# Recognition of a glutaredoxin domain by a nanobody

The surface this nanobody covers belongs to a eukaryotic glutaredoxin domain-containing protein. It takes in the N-terminal helix and the loop after it, the end of a central helix, two strands joined by a glycine turn, and the C-terminal helix with its approach loop.

Target sequence: MEAAQKKAQALIDENAVMIFSKSYCPYCRDAKSVFSTRDVKYKAVELNQMDDGDDIQDALQKMTGQRTVPNIFIGGTHIGGSSDLNNVVSSGKDGKSIDVLLKEAGAL

Starting nanobody: QLQLVESGGGLVQAGGSMRLSCAASGSKFIFRIGWHRQAPGKQRELVAAIIGGSTKYDDSVKGRFTISRDNTKNTVYLQMNSLKVEDTAVYYCARILYIPGEFAYWGQGTQVTVSS

All structures and binding outcomes described here are computed, not measured. Numbering runs sequentially along each chain and follows no antibody convention. Every substitution is made in the binder, on the running best, which is initially the starting nanobody.

## 1. F29R and I99T

Binder F29, in CDR1, lies against target E14, N15 and A16, while I99, in CDR3, touches target Q5. The candidate is predicted to bind worse than the running best and is set aside. It has no reliable placement on the target, and neither substitution can be singled out.

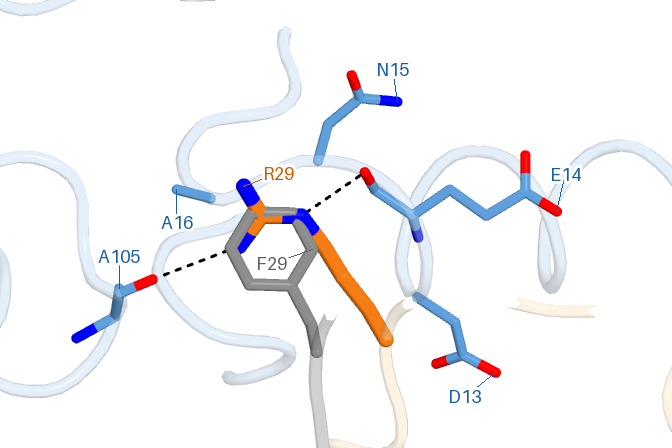
F29R beside target E14, N15 and A16, with the old side chain gray, the new one orange and target residues blue. Each close-up shows one of several predicted models, with close polar atoms joined by dashes; only those that persist from model to model count as bonds in the text.

## 2. F29Y and G53Y

Here F29, against target E14, N15 and A16, changes together with CDR2 residue G53, whose backbone hydrogen-bonds to target K96. Predicted binding is enhanced, and both substitutions are carried forward.

Y29 keeps the same partners. Y53 rests on target G75, T77 and L101 and hydrogen-bonds to the L101 backbone, while binder F31 loses its packing with target N15 and binder R32 with target G76. The surface covered by the new ring may explain the gain, though the substitutions are not tested separately.

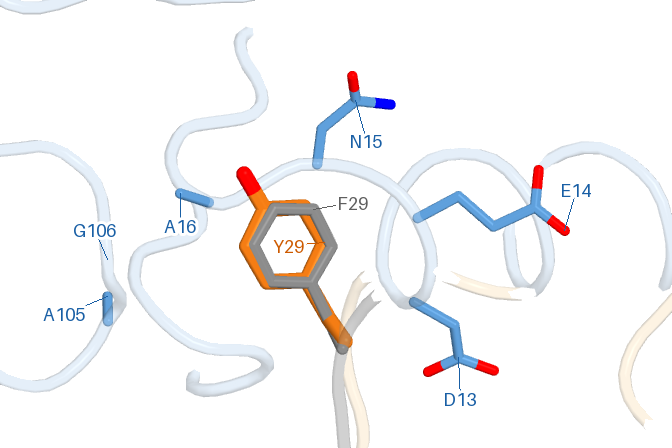
F29Y beside target E14, N15 and A16.

## 3. Y53R

Binder Y53 covers target G75, T77 and L101. With arginine in its place, predicted binding falls steeply, so tyrosine stays. No dependable complex emerges. A positive charge may be poorly suited to a site near target L101, K93 and K96.

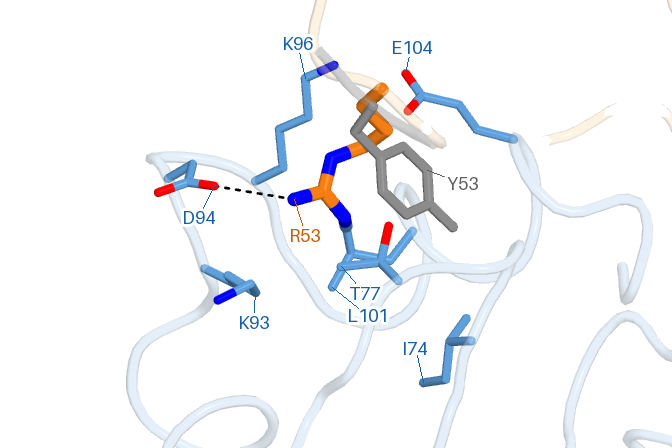
Y53R among target T77, K93, K96 and L101.

## 4. F31Y and R32H

In CDR1, F31 sits among target A16, G75, G76 and A105, whereas R32 only grazes target D13 and G76. Against the running best, the prediction is far worse, and the pair is dropped. The binding geometry is uncertain. The added hydroxyl may fit badly at the glycine turn, but the loss of arginine could also matter.

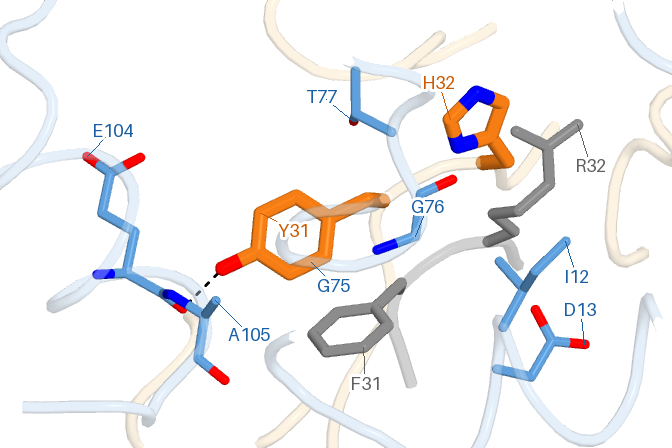
F31Y and R32H near target D13, G75, G76 and A105.

## 5. I96S and I99M

This candidate alters two CDR3 residues: I96, which has no persistent target contact, and I99, which now touches target Q5 and M63. Modelled binding is diminished, and both isoleucines stay.

S96 likewise finds no lasting partner, and M99 adds target K62. Binder R32 gains a salt bridge to target D13, and Y53 a hydrogen bond to the target I74 backbone, while F31 trades target A16 and A105 for D13. That shift, or a loss of loop support from I96, may outweigh the additions.

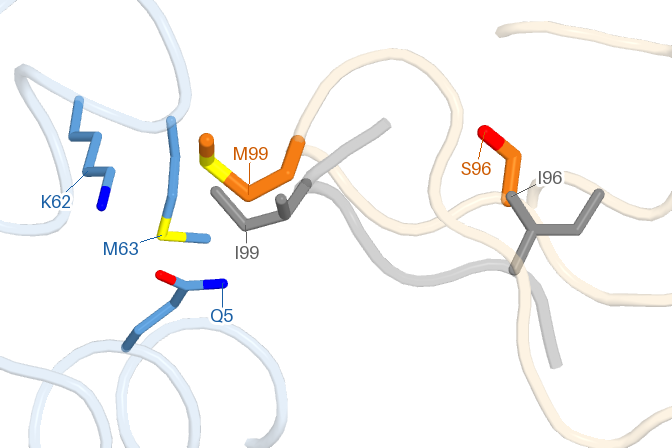
I99M and I96S, with target Q5, K62 and M63.

## 6. F31D

The binder's F31 ring spans target A16, G75, G76 and A105. With aspartate there, predicted binding drops sharply, and the substitution is discarded. Although no trustworthy pose is available, a short, charged side chain would probably be costly to bury against alanines and glycines.

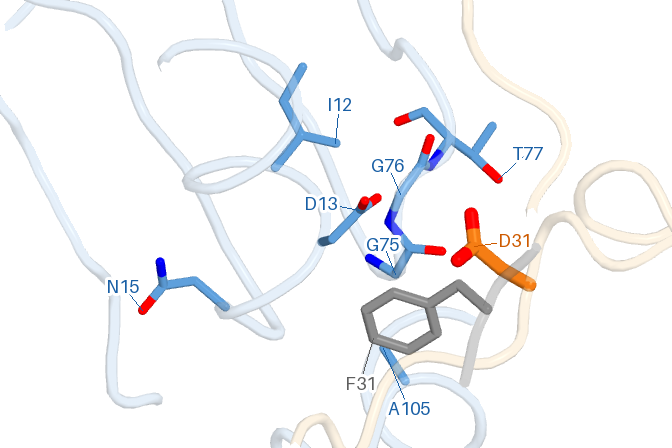
F31D near target G75, G76 and A105.

## 7. Y29M

Here methionine replaces the binder tyrosine lying along target E14, N15 and A16. Expected binding is greatly diminished, and Y29 is retained. The candidate cannot be placed with confidence; a flexible chain may cover this stretch less well than a flat ring.

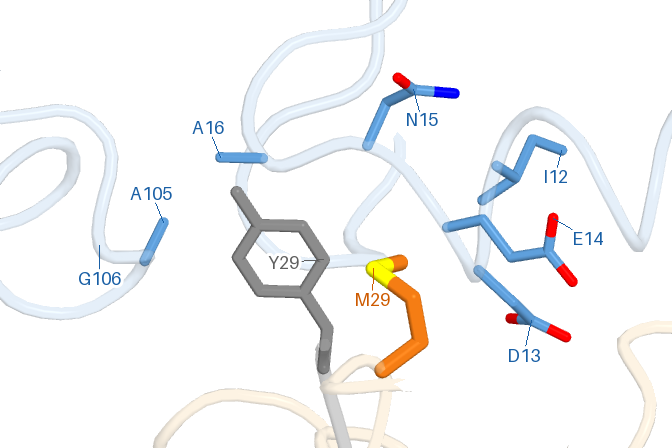
Y29M laid onto the earlier design's pose, beside target E14, N15 and A16.

## 8. G52N and L97W

G52, in CDR2, brushes target G75 and T77, and L97, in CDR3, leans on target Q9. The candidate is computed to bind far worse than the running best, which stands. Its position is unresolved. Both substitutions add bulk, so crowding at either site is plausible.

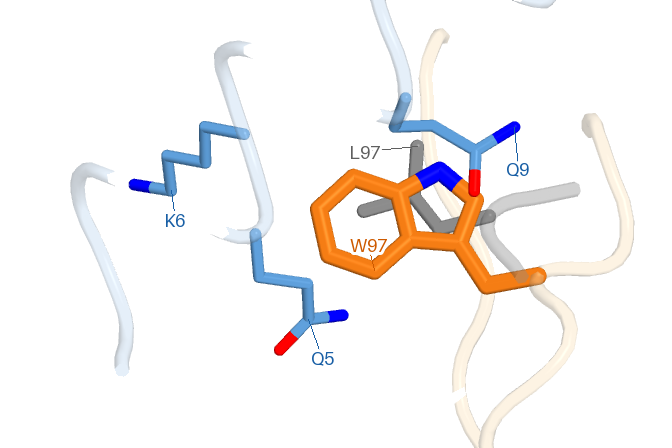
L97W beside target Q5, K6 and Q9.

## 9. Y98T

Y98, in CDR3, contacts target I12, M63, T64 and F73. It hydrogen-bonds to the target H78 backbone and, through its own backbone, to target Q9. With threonine in place, predicted binding rises, giving a new running best.

T98 keeps the backbone bond and the M63 contact, gives up the others, and adds a side-chain hydrogen bond to Q9. Binder F31 regains target N15, and Y53 bonds to the target I74 backbone. Removing the bulky ring may let the other loops settle more favorably.

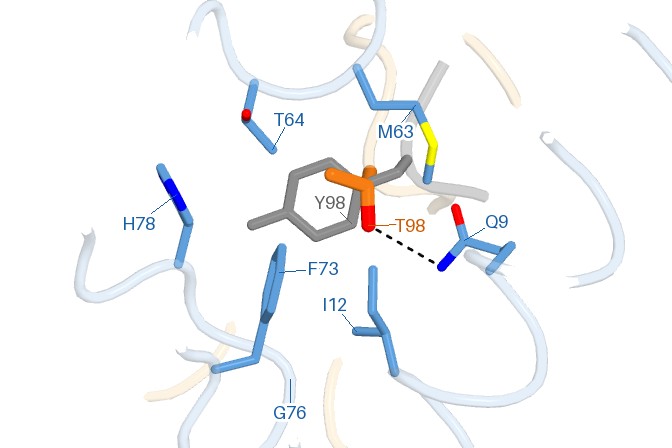
Y98T among target Q9, I12, M63 and F73.

## 10. F31V and R95H

Here F31, touching target N15, A16, G75, G76 and A105, changes along with CDR3 residue R95, which forms a salt bridge with target D13. Predicted binding is strongly diminished, and neither substitution is kept.

V31 reaches only G75. H95 still touches D13, but with a hydrogen bond in place of the salt bridge, and binder Y53 loses target I74 and T77. Reduced nonpolar coverage and the lost charge pair probably both contribute.

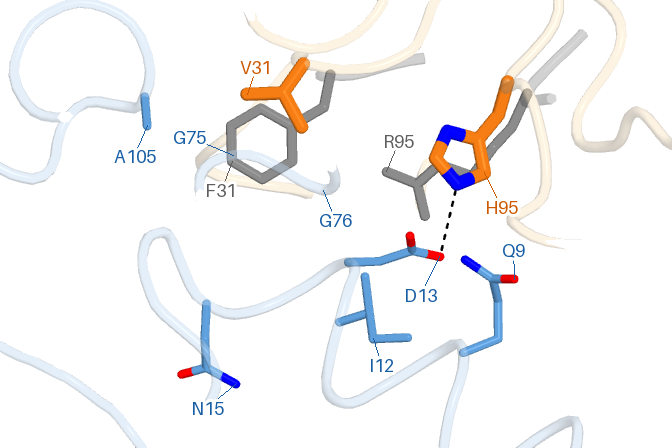
F31V and R95H near target D13, N15, G75 and A105.

## 11. Y29N and G52S

Binder Y29 covers target E14, N15 and A16, and G52 skims target G75 and T77. With both replaced, modelled binding falls a long way, leaving the running best unchanged. No clear arrangement is found. Loss of the ring would fit the Y29M result, although serine may also disturb CDR2.

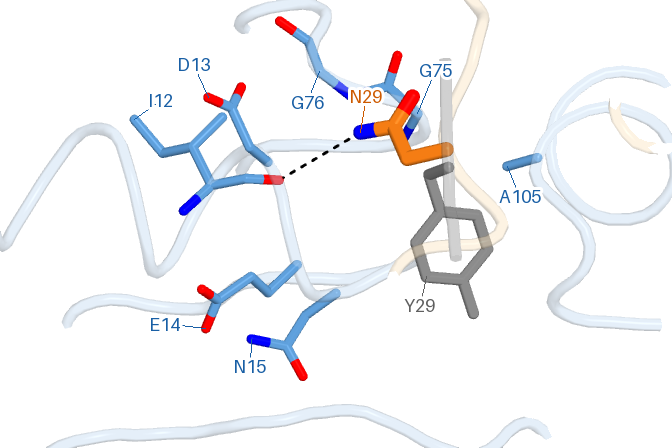
Y29N near target D13, E14 and N15.

## 12. Y29F and R95F

Binder Y29 lies on target E14, N15 and A16, and R95 pairs with target D13. This candidate is predicted to be far worse than the running best and is rejected. Its contacts cannot be read reliably. Since phenylalanine occupies position 29 in the starting interface, suspicion falls more on the lost positive charge, without proof.

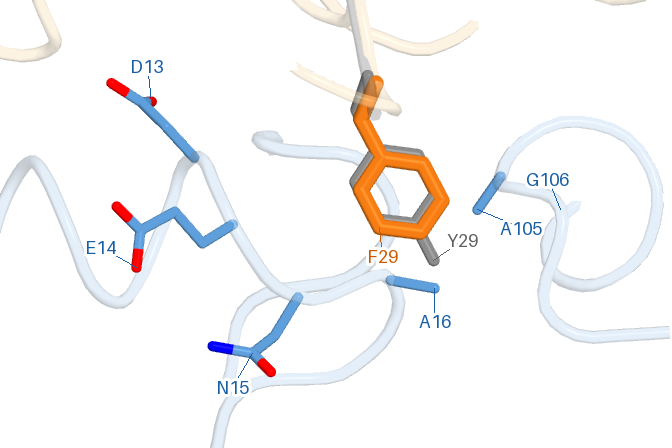
Y29F beside target E14, N15 and A16.

## 13. F31R and R32G

Here the binder gives up the F31 ring, lodged between the target's glycine turn, N15, A16 and A105, and the R32 side chain, in faint contact with target G76. Computed binding is severely diminished, and both original residues remain. No convincing pose results. As with aspartate, charge at position 31 is a likely burden, though glycine could also loosen CDR1.

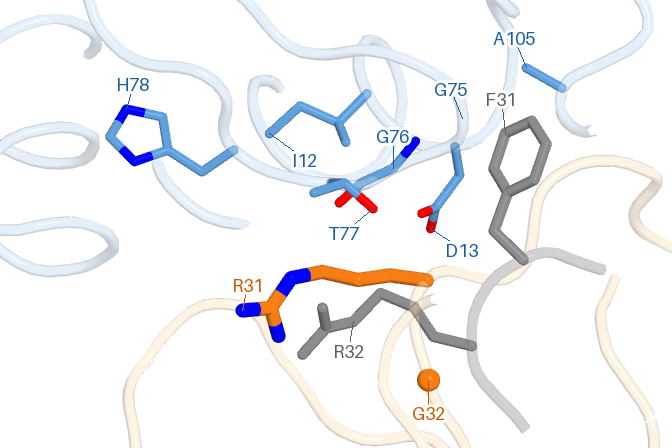
F31R and R32G near target D13, G75, G76 and A105.

## 14. F31E and G52N

Binder F31 fits closely against target G75, G76 and their surroundings, while G52 lightly meets target G75 and T77. With glutamate and asparagine in place, predicted binding falls heavily, and the candidate is abandoned. The complex is ill defined. The result fits an intolerance of charge at position 31, but G52N may share the blame.

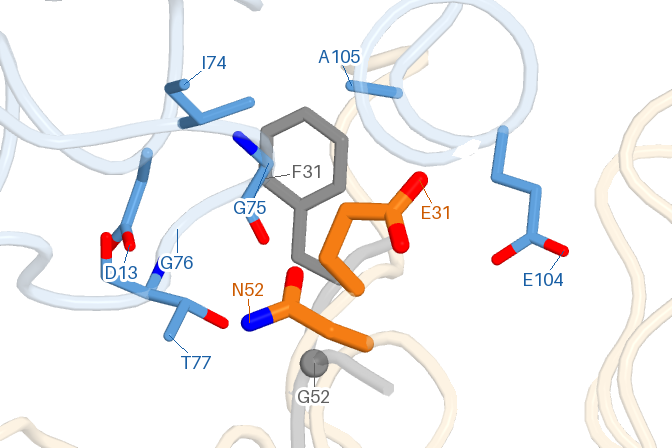
F31E and G52N laid onto the earlier design's pose, near target G75, G76 and T77.

## 15. R95Y

This substitution changes only the binder arginine that pairs with target D13. Predicted binding is far worse than for the running best, so R95 stays.

Y95 touches D13 and hydrogen-bonds to it. Binder Y53 gains target K93 and D94 but loses its bond to target I74. A neutral hydrogen bond appears to be a poor replacement for the salt bridge, consistent with the histidine candidate.

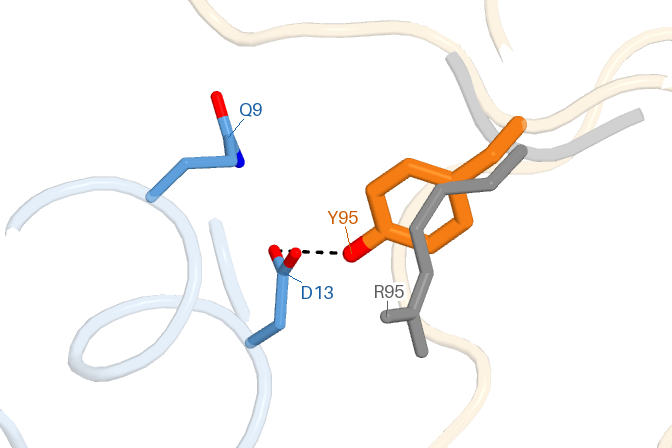
R95Y beside target Q9 and D13.

## 16. Y53V and T98M

Binder Y53 now rests on target T77, L101 and E104 and bonds to the I74 and L101 backbones. Binder T98 bonds to target Q9 and touches M63. Replacing both greatly enhances predicted binding, and this candidate becomes the running best.

V53 lies against target K96, L101 and E104. M98 keeps the backbone bond to target Q9 and nestles among Q9, I12, M63 and F73. Binder R32 closes on target G76, and framework R69 gains a salt bridge to target E104. Methionine may fill the hydrophobic patch more comfortably than the original tyrosine, and compact valine may let the framework approach, but their contributions cannot be separated.

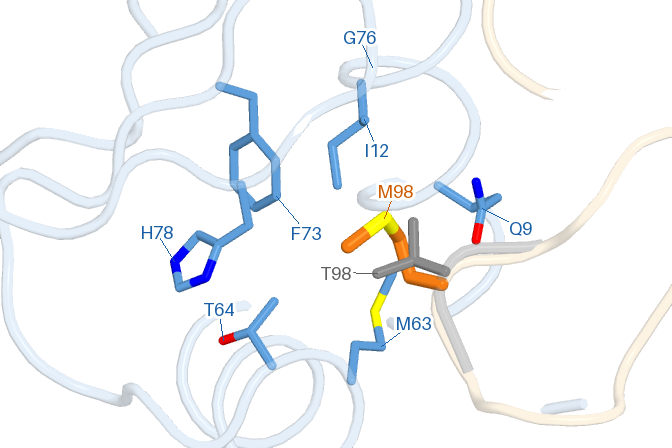
T98M among target Q9, I12, M63 and F73.

## 17. V53I and I99L

Binder V53 touches target K96, L101 and E104, and I99 touches target Q5, K62 and M63. With these two substitutions in place, predicted binding falls, and they are not kept.

L99 has the same partners. I53 retains L101 but shifts to target T77, K93 and D94, with its backbone bonding to T77. Binder R69 loses its salt bridge, and M98 loses target F73. These indirect losses may explain why such conservative changes carry a cost.

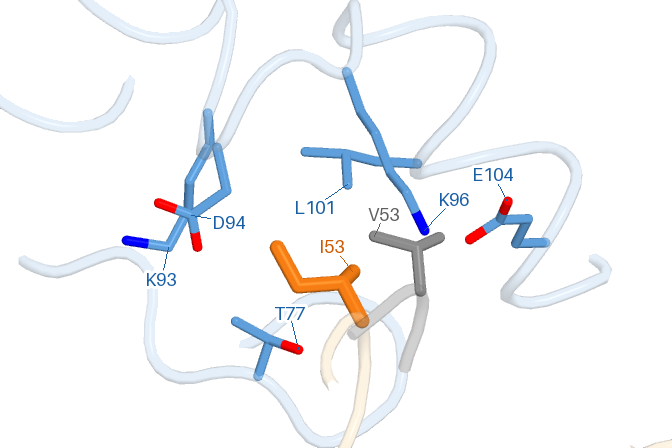
V53I among target T77, K93, D94 and L101.

## What this surface asks of a binder

The best design overall is candidate 16, predicted to bind far better than the starting nanobody. It differs from the start by F29Y, G53V and Y98M.

Final sequence: QLQLVESGGGLVQAGGSMRLSCAASGSKYIFRIGWHRQAPGKQRELVAAIIGVSTKYDDSVKGRFTISRDNTKNTVYLQMNSLKVEDTAVYYCARILMIPGEFAYWGQGTQVTVSS

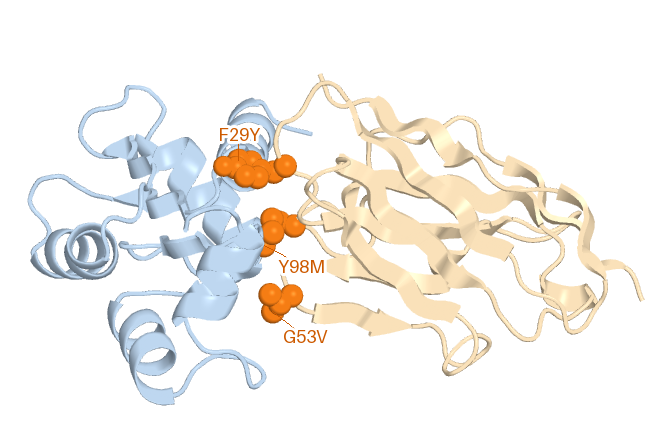
The whole final complex, with the target pale blue, the binder pale orange and the side chains that differ from the start as orange spheres.

In CDR1, the predictions favor an aromatic ring at position 29, along target E14, N15 and A16, and phenylalanine at 31, against the glycine turn and A105. Beside it, binder R32 hydrogen-bonds to the target G76 backbone.

In CDR3, they favor arginine at 95 to pair with target D13. Position 98 holds target Q9 through its backbone, with binder L97 and I99 covering the neighboring helical surfaces. The best combination puts methionine at 98, against target I12, M63 and F73, and valine at CDR2 position 53, against target L101, with framework R69 reaching target E104.

The predictions argue against charge at 31, arginine at 53, loss of the ring at 29 and a neutral residue at 95. Enlarging G52 or L97, replacing I99, and putting tyrosine or valine at 31 also look unfavorable, though each is seen only alongside another substitution. Above all, they favor keeping the nonpolar packing and salt bridges intact over gaining contacts elsewhere.